User: A tyrosine in a loop, beside a helix, marks this site on a PD-(D/E)XK nuclease family protein from Amycolatopsis. How does the nanobody meet it?

Target: MTAGTAATADAITGLLTGYTFTWTNEGELAGQLAAVLSAAGIDVRREARLGPRCRIDLLTGRVGIEVKVKGTAEDVARQLQRYAATGAVDELVLATTRAAHRDMPAELGGVPVTVAYLVHLA

Starting nanobody: QVQLVESGGGLVQAGGSLRLSCAASGRGVRILEMGWFRQAPGKERDIVAAISISGGDTYYADSVKGRFTISRDNAKNTVYLQMNSLKPEDTAVYYCNAISPGTRTRTISSSWGQGTQVTVSS

The two are predicted to dock like this:
């Protein structure tokens, strides 16, 4: 009995960056990421509520995953800090197609942040 | 490649119901997730609902929660979208989507149906 438990931010990042995705918008990309995770036996919730007016794209256990295809690194960092402040996550993964997001701090609000830089095929 | 055949769209009065169907076919292709997107004129194509084929997990956009239900027939690779309590804001072309492994190693791709018009009159 292998429940989809104990997936770490590093394991999730390694899995997602091993694929190339074909998407046209953020919602489509988030769906493709969820499908890859589910096929690997990792239970994932989409649009998970972490608190009042606070929703993250994907959540598995206490690992939150935010998907970004646009936006500044500063705005993204602010959003991740809000997630960290909820106390609902022990780790954050930023799944991003933006090179500028690769310089995200390794920790925000006491929560480790791992960047999964995703390759897009046209 | 996965082929998707949609049906069930049409014209309906506000408060009414429609049921969309999407049958997937394709030689030897494993489908990871199926779902529905919609596109109103001048807008991006937005996710409506999705269902994981491997785990049976569902997702709904906030705008349709409680009114729409996605389901699948495991034997037929077919998904359904039951749309109740329809509003003029639901007017759009609805597209079936399937997520599957691409033809290249470790590529994830989406397949799309031709779309079916749903028009909700006030």
């Amino acid at each position: 009995m292998t429940a989809g438990t104990a997936a770490t931010a590093d394991a999730i990042t390694g899995l997602l960056t091993g694929y190339t995705f074909t998407w046209t918008n953020e919602g489509e990309l988030a769906g493709q990421l969820a499908a890859v995770l589910s096929a690997a036996g990792i239970d994932v919730r989409r649009e998970a509520r972490l608190g009042p007016r606070c929703r993250i794209d994907l959540l598995t256990g206490r690992v939150g995953i935010e998907v970004k295809v646009k936006g500044t690194a500063e705005d993204v960092a602010r959003q991740l800090q809000r997630y960290a402040a909820t106390g609902a996550v022990d780790e954050l993964v930023l799944a991003t197609t933006r090179a500028a997001h690769r310089d995200m701090p390794a920790e925000l609000g006491g929560v480790p942040v791992t960047v999964a830089y995703l390759v897009h095929l046209a | 490649q996965v082929q998707l055949v949609e049906s069930g769209g049409g014209l309906v009065q506000a408060g009414g119901s429609l049921r969309l169907s999407c049958a997937a076919s394709g030689r030897g292709v494993r489908i990871l997730e199926m779902g529905w997107f919609r596109q109103a004129p001048g807008k991006e194509r937005d996710i409506v609902a999705a269902i994981s084929i491997s785990g049976g997990d569902t997702y709904y956009a906030d705008s349709v929660k409680g009114r729409f239900t996605i389901s699948r027939d495991n034997a037929k690779n077919t998904v359904y979208l039951q749309m109740n309590s329809l509003k003029p804001e639901d007017t759009a072309v609805y597209y079936c989507n399937a997520i599957s492994p691409g033809t290249r190693t470790r590529t994830i791709s989406s397949s799309w149906g031709q779309g079916t018009q749903v028009t909700v009159s006030s």

Expert: The binder's CDR3 loop rests against that tyrosine, Tyr19, and pairs backbone to backbone with target Thr20 and Thr22. It also covers the target helix around Gln32, while CDR1 and CDR2 reach target Arg46. Numbering is sequential along each chain, with no antibody scheme. Every structure and effect on binding here is a computed prediction, not a measurement.

User: Would I53L+G102D help or hurt the interaction?

Expert: It is predicted to help, and this variant becomes the current lead. Neither position 53 in CDR2 nor 102 in CDR3 touches the target steadily, before or after. Elsewhere, binder Glu33 settles against target Ala35 and binder Ser109 eases off target Thr22, but the contacts offer no clear explanation.

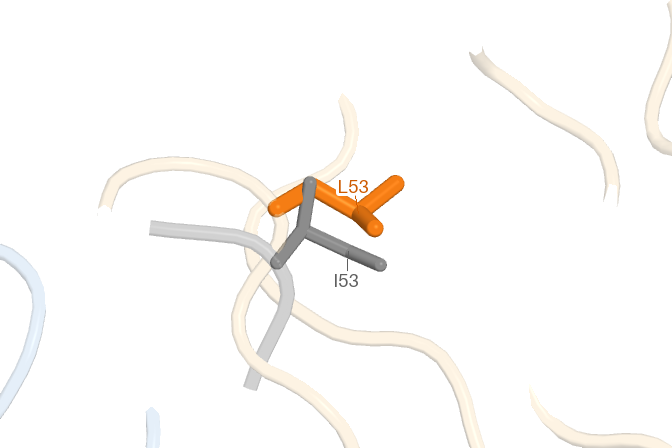
I53L, with the old side chain gray and the new one orange; target residues, otherwise blue, are too distant to appear. Only one of the repeated predictions is pictured each time, with dashes for its possible hydrogen bonds; some don't hold up in repeat predictions, and the text doesn't count them.

User: With I108P+S110D, would you call the binder stronger or weaker?

Expert: Far weaker, by prediction. In the lead's CDR3, Ile108 nestles among target Tyr19, Phe21, Gln32 and Val36, and Ser110 hydrogen-bonds to target Glu28 and Gln32. The variant cannot be placed reliably. Proline lacks the amide hydrogen used in backbone pairing, and aspartate may repel Glu28, so either could be responsible.

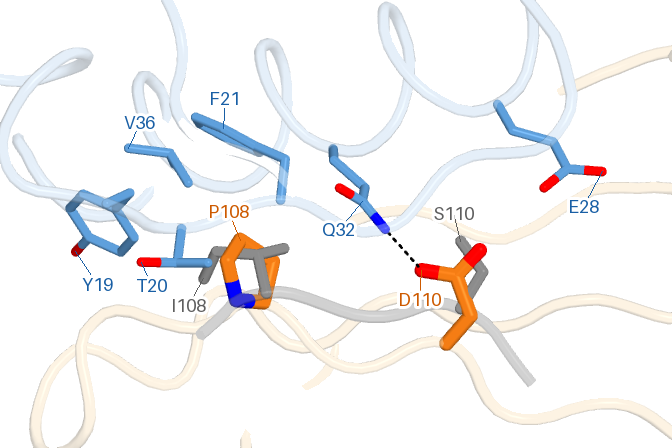
I108P+S110D beside target Tyr19, Thr20, Phe21, Glu28, Gln32 and Val36.

User: Does E33F+Y59D reduce affinity?

Expert: Yes, predicted affinity drops sharply. In CDR1, Phe33 lies against target Ala35 and Ser38 but gives up glutamate's salt bridge to target Arg46. In CDR2, Asp59 still touches Arg46 and bonds to its backbone, though without tyrosine's broad ring. The new contacts apparently fail to compensate.

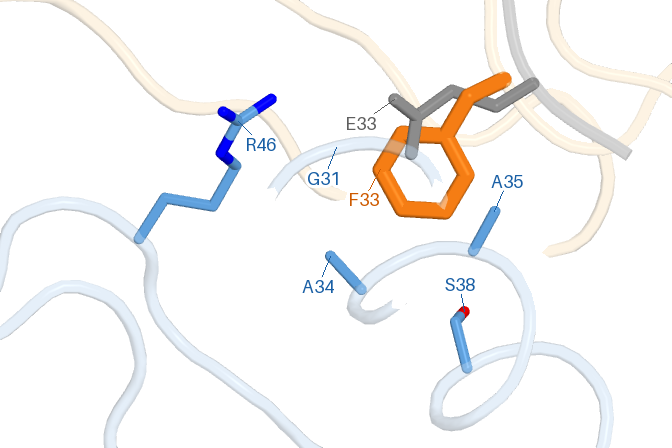
E33F near target Ala35, Ser38 and Arg46.

User: Consider E33G+S110N. Does it raise, lower or preserve binding?

Expert: It preserves modelled binding, and the lead stays. Binder Gly33 loses contact with target Ala35 and Arg46. Binder Asn110 bonds only to target Glu28, while the backbone of binder Ile108 picks up target Gln32. The salt bridge thus seems dispensable here, so its loss alone may not explain the previous variant.

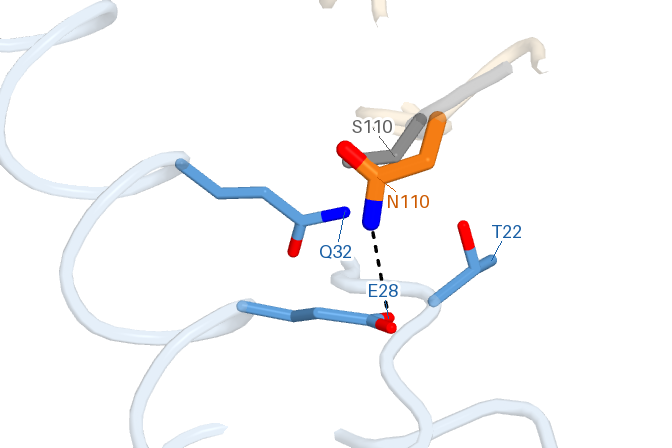
S110N with target Thr22, Glu28 and Gln32.

User: Weaker or stronger: the binder with L32F+I99V+I108Q+S109Q?

Expert: Much weaker in the prediction, with no dependable bound arrangement. In the lead, Leu32 of CDR1 and Ile99 of CDR3 cover the target helix around Ala35, while Ser109 only grazes the target. Putting polar glutamine into Ile108's largely hydrophobic niche is a plausible cause, but the four replacements cannot be separated.

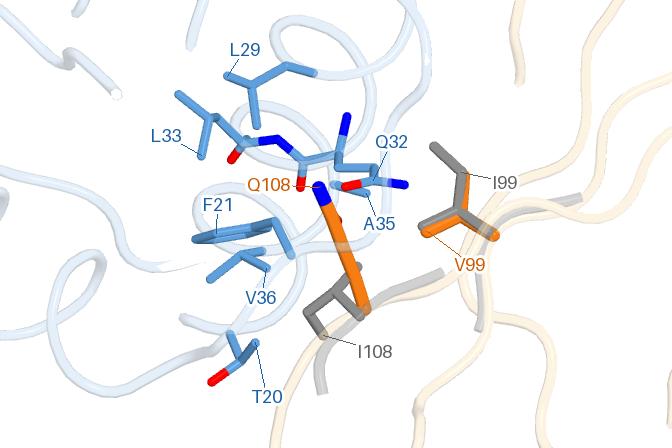
I108Q+I99V laid onto the earlier design's pose, near target Phe21, Gln32, Ala35 and Val36.

User: If we introduce P101V, should we expect improvement?

Expert: Yes, a large improvement is expected, making this the current lead. Pro101 in CDR3 has no lasting target contact, whereas Val101 leans on target Tyr19. This replacement stands alone, so the credit is its own. Nonpolar contact with the aromatic ring probably helps, and removing proline may also let the loop settle.

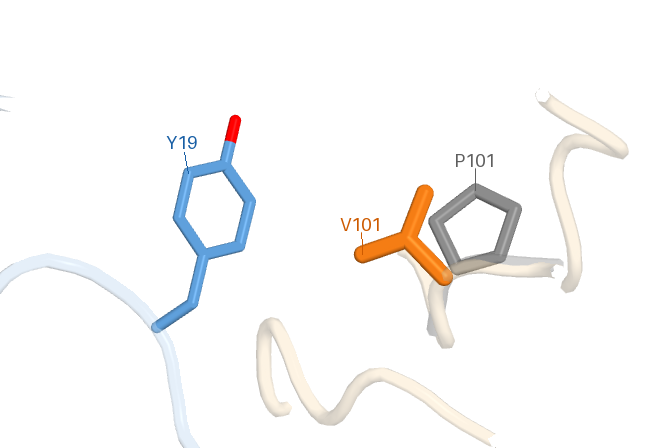
P101V beside target Tyr19.

User: Would E33I+I108L help or hurt?

Expert: It is predicted to hurt badly. Binder Ile33 keeps target Ala35 but cannot form the salt bridge. Binder Leu108 retains isoleucine's neighbours yet loses backbone pairing with target Thr22. The whole binder shifts, parting its Leu32 from target Val36 and breaking its Ser110 bond to target Glu28. Shape may matter at 108 as well as hydrophobicity.

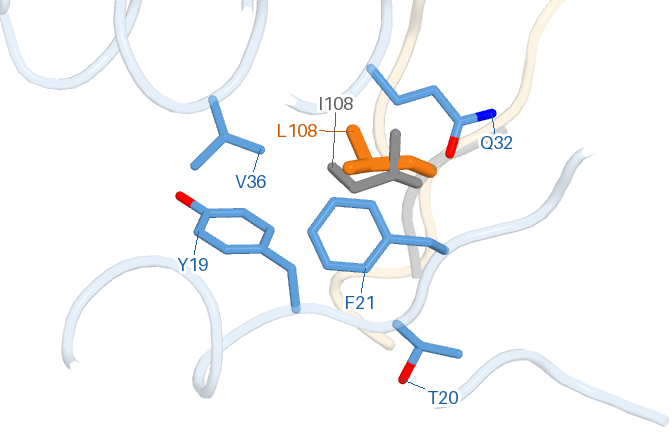
I108L among target Tyr19, Thr20, Phe21, Gln32 and Val36.

User: Would you call the D57T+I99S variant a stronger or weaker binder?

Expert: Far weaker, as modelled. Thr57 in CDR2 removes a negative charge near target Asp43, which ought to be favorable. However, binder Ser99 only skims target Gly31, Gln32 and Ala35, which isoleucine covers. The binder's Leu32 contact with Val36 and Ser110 bond to Glu28 also go, despite new framework bonds to the target. Lost helix coverage seems the likelier cause.

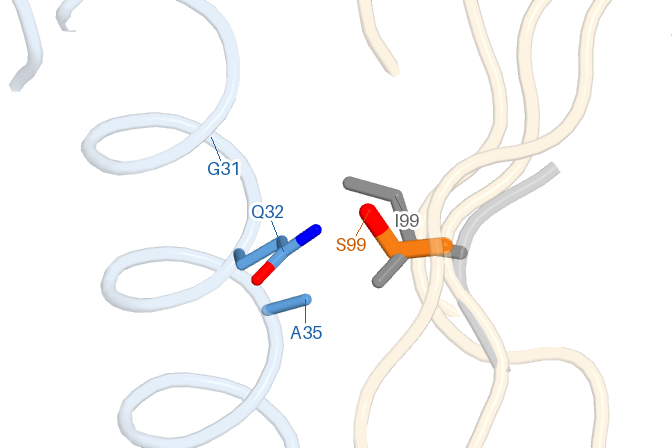
I99S facing target Gly31, Gln32 and Ala35.

User: Does R106Y+I108K reduce affinity?

Expert: Yes, computed affinity falls steeply, and no trustworthy placement emerges. In the lead, Arg106 of CDR3 bonds to the backbones of target Gly18 and Thr20 and lies along target Tyr19. Tyrosine may not reproduce that fit, and lysine at 108 would bring a charge into mostly nonpolar surroundings.

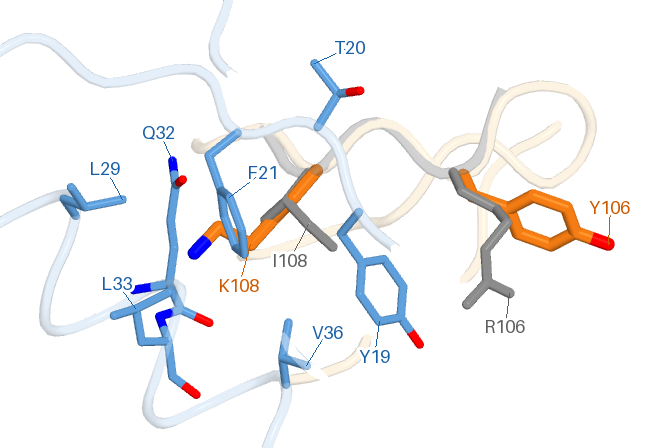
R106Y+I108K laid onto the earlier design's pose, near target Tyr19, Thr20, Phe21 and Val36.

User: Consider V101K+I108L. Is binding raised, lowered or preserved?

Expert: Greatly lowered, the prediction says. Binder Lys101 still touches target Tyr19, though with a charged, flexible chain in place of compact valine. Binder Leu108 again loses backbone pairing with target Thr22. That repetition casts suspicion on leucine, although neither variant isolates it.

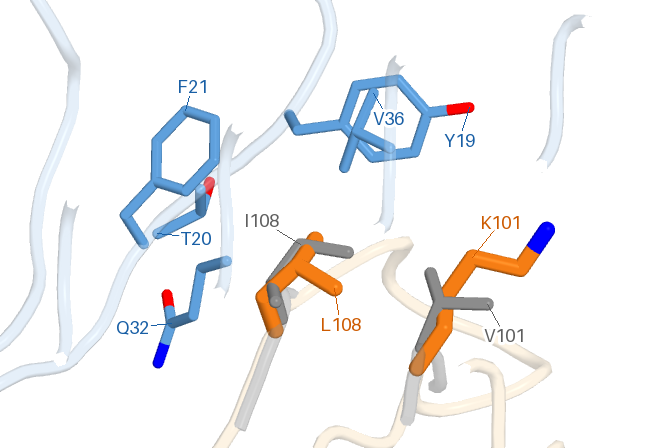
V101K+I108L with target Tyr19, Thr20, Phe21, Gln32 and Val36.

User: Weaker or stronger with S54I+G55T+D57S+I108V?

Expert: Predicted stronger, and all four replacements pass into the current lead. In CDR2, Ile54 and Thr55 now rest on target Ala39, where their predecessors make little or no contact, and Thr55 bonds to the backbone of target Ser38. Binder Ser57 removes the like charge near target Asp43. Binder Val108 no longer reaches target Val36 but keeps the full backbone pairing, perhaps because it branches at the beta carbon like isoleucine. The credit cannot be divided.

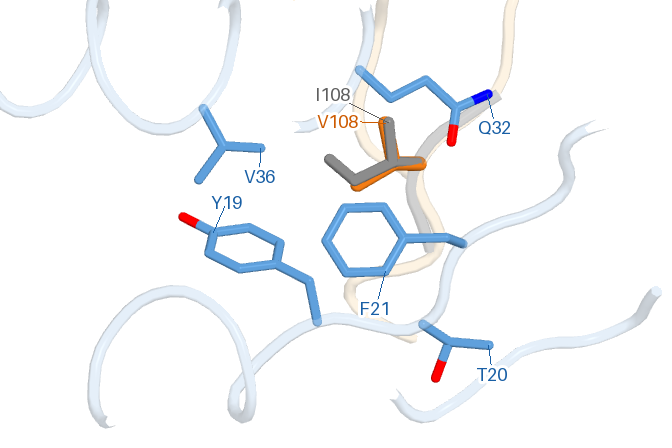
I108V amid target Tyr19, Thr20, Phe21, Gln32 and Val36.

User: Should we expect S52Y+S110Y to improve the binder?

Expert: No, expect a decline. Unlike serine, Tyr52 in CDR2 presses on target Ala34, Ala35 and Ser38. Binder Tyr110 trades a hydrogen bond with target Gln32 for one to the backbone of target Glu28. Meanwhile binder Glu33 and framework Ile47 lose their hold on target Arg46, suggesting that the bulky rings displace existing contacts.

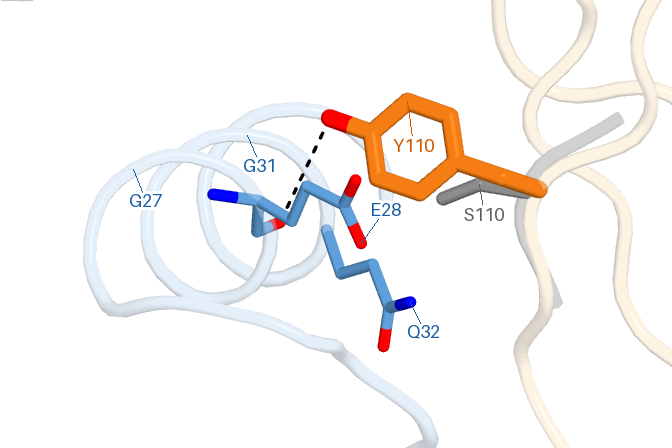
S110Y near target Gly27, Glu28, Gly31 and Gln32.

User: Would Y59Q+R106P help or hurt the interaction?

Expert: Hurt, according to the prediction. Binder Gln59 exchanges tyrosine's contact with target Arg46 for a bond to the backbone of target Val44. Binder Pro106 keeps target Tyr19 and Thr20 but lacks arginine's bond to Gly18. Binder Thr55 also comes away from the helix, so several losses may add up.

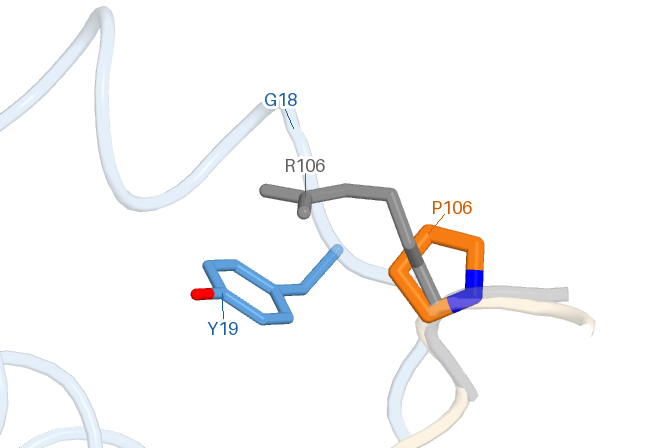
R106P beside target Gly18 and Tyr19.

User: If A50W+I54M is made, is the result stronger or weaker?

Expert: Weaker, as computed. In CDR2, Trp50 lies against target Arg46, which alanine hardly reaches, and Met54 keeps the contact with target Ala39. However, binder Ile47 loses Arg46 and binder Thr55 loses its bond to target Ser38. The larger side chains may be unsettling their neighbours.

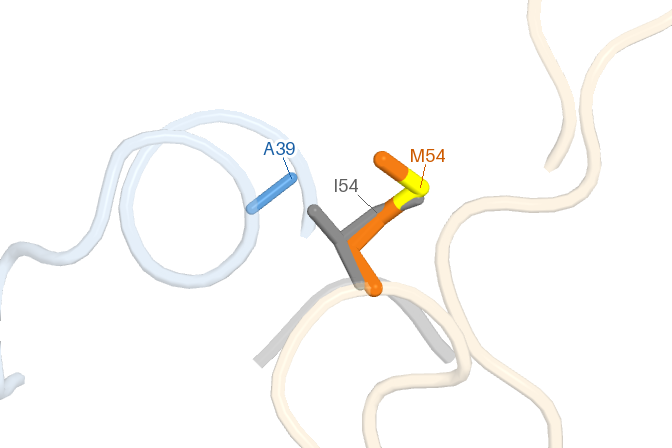
I54M next to target Ala39.

User: Does S52G+S109R reduce affinity?

Expert: No, predicted affinity seems steady, and the lead is unchanged. Binder Gly52 gives up only a faint contact. Arg109 in CDR3 rests on target Thr22 and binder Ser57 bonds to target Ser38, while binder Thr55 lets go of the helix. Gains and losses may cancel.

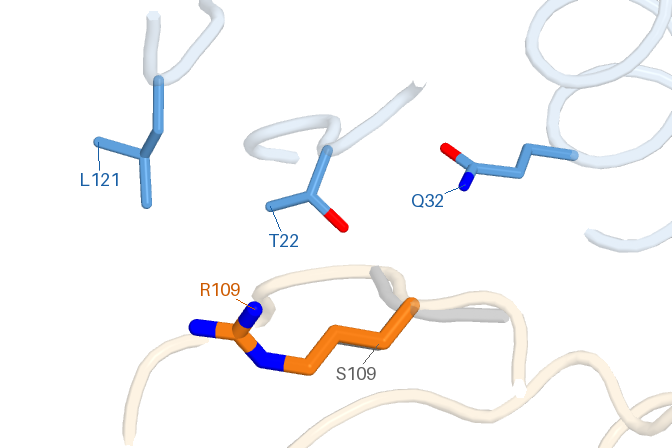
S109R with target Thr22, Gln32 and Leu121.

User: Which design is best overall, and what does this target want?

Expert: The best carries I53L+S54I+G55T+D57S+P101V+G102D+I108V. It is predicted to bind far better than the start, with a confidently modelled interface.

Its sequence: QVQLVESGGGLVQAGGSLRLSCAASGRGVRILEMGWFRQAPGKERDIVAAISLITGSTYYADSVKGRFTISRDNAKNTVYLQMNSLKPEDTAVYYCNAISVDTRTRTVSSSWGQGTQVTVSS

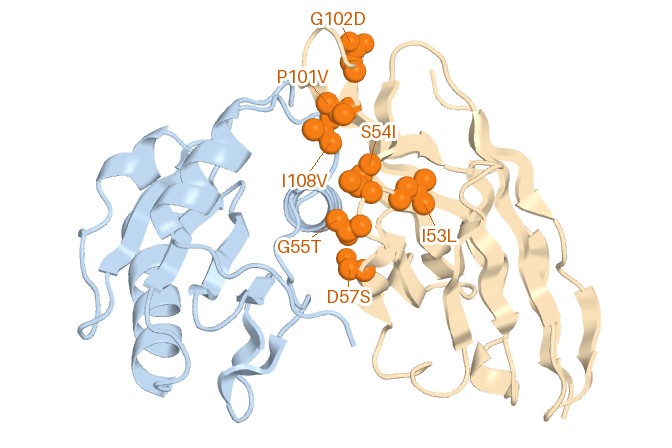
The final complex, with the target pale blue, the binder pale orange and side chains that differ from the start as orange spheres.

The predictions favor a CDR3 that pairs with the backbone of target Thr20 and Thr22 and surrounds target Tyr19. That means valine at binder position 101, the only gain traced to one replacement, arginine at 106, and beta-branched valine or isoleucine at 108. Along the target helix, they favor the binder's hydrophobic Leu32 and Ile99, a small polar residue at 110, and Ile54, Thr55 and uncharged Ser57 as a group. Binder Tyr59 seems worth keeping against target Arg46, while the salt bridge from binder Glu33 appears optional.

They disfavor proline, glutamine, lysine or leucine at binder position 108, serine at 99, and bulky aromatics at 33, 50, 52 or 110, although each of these warnings comes from variants with more than one replacement.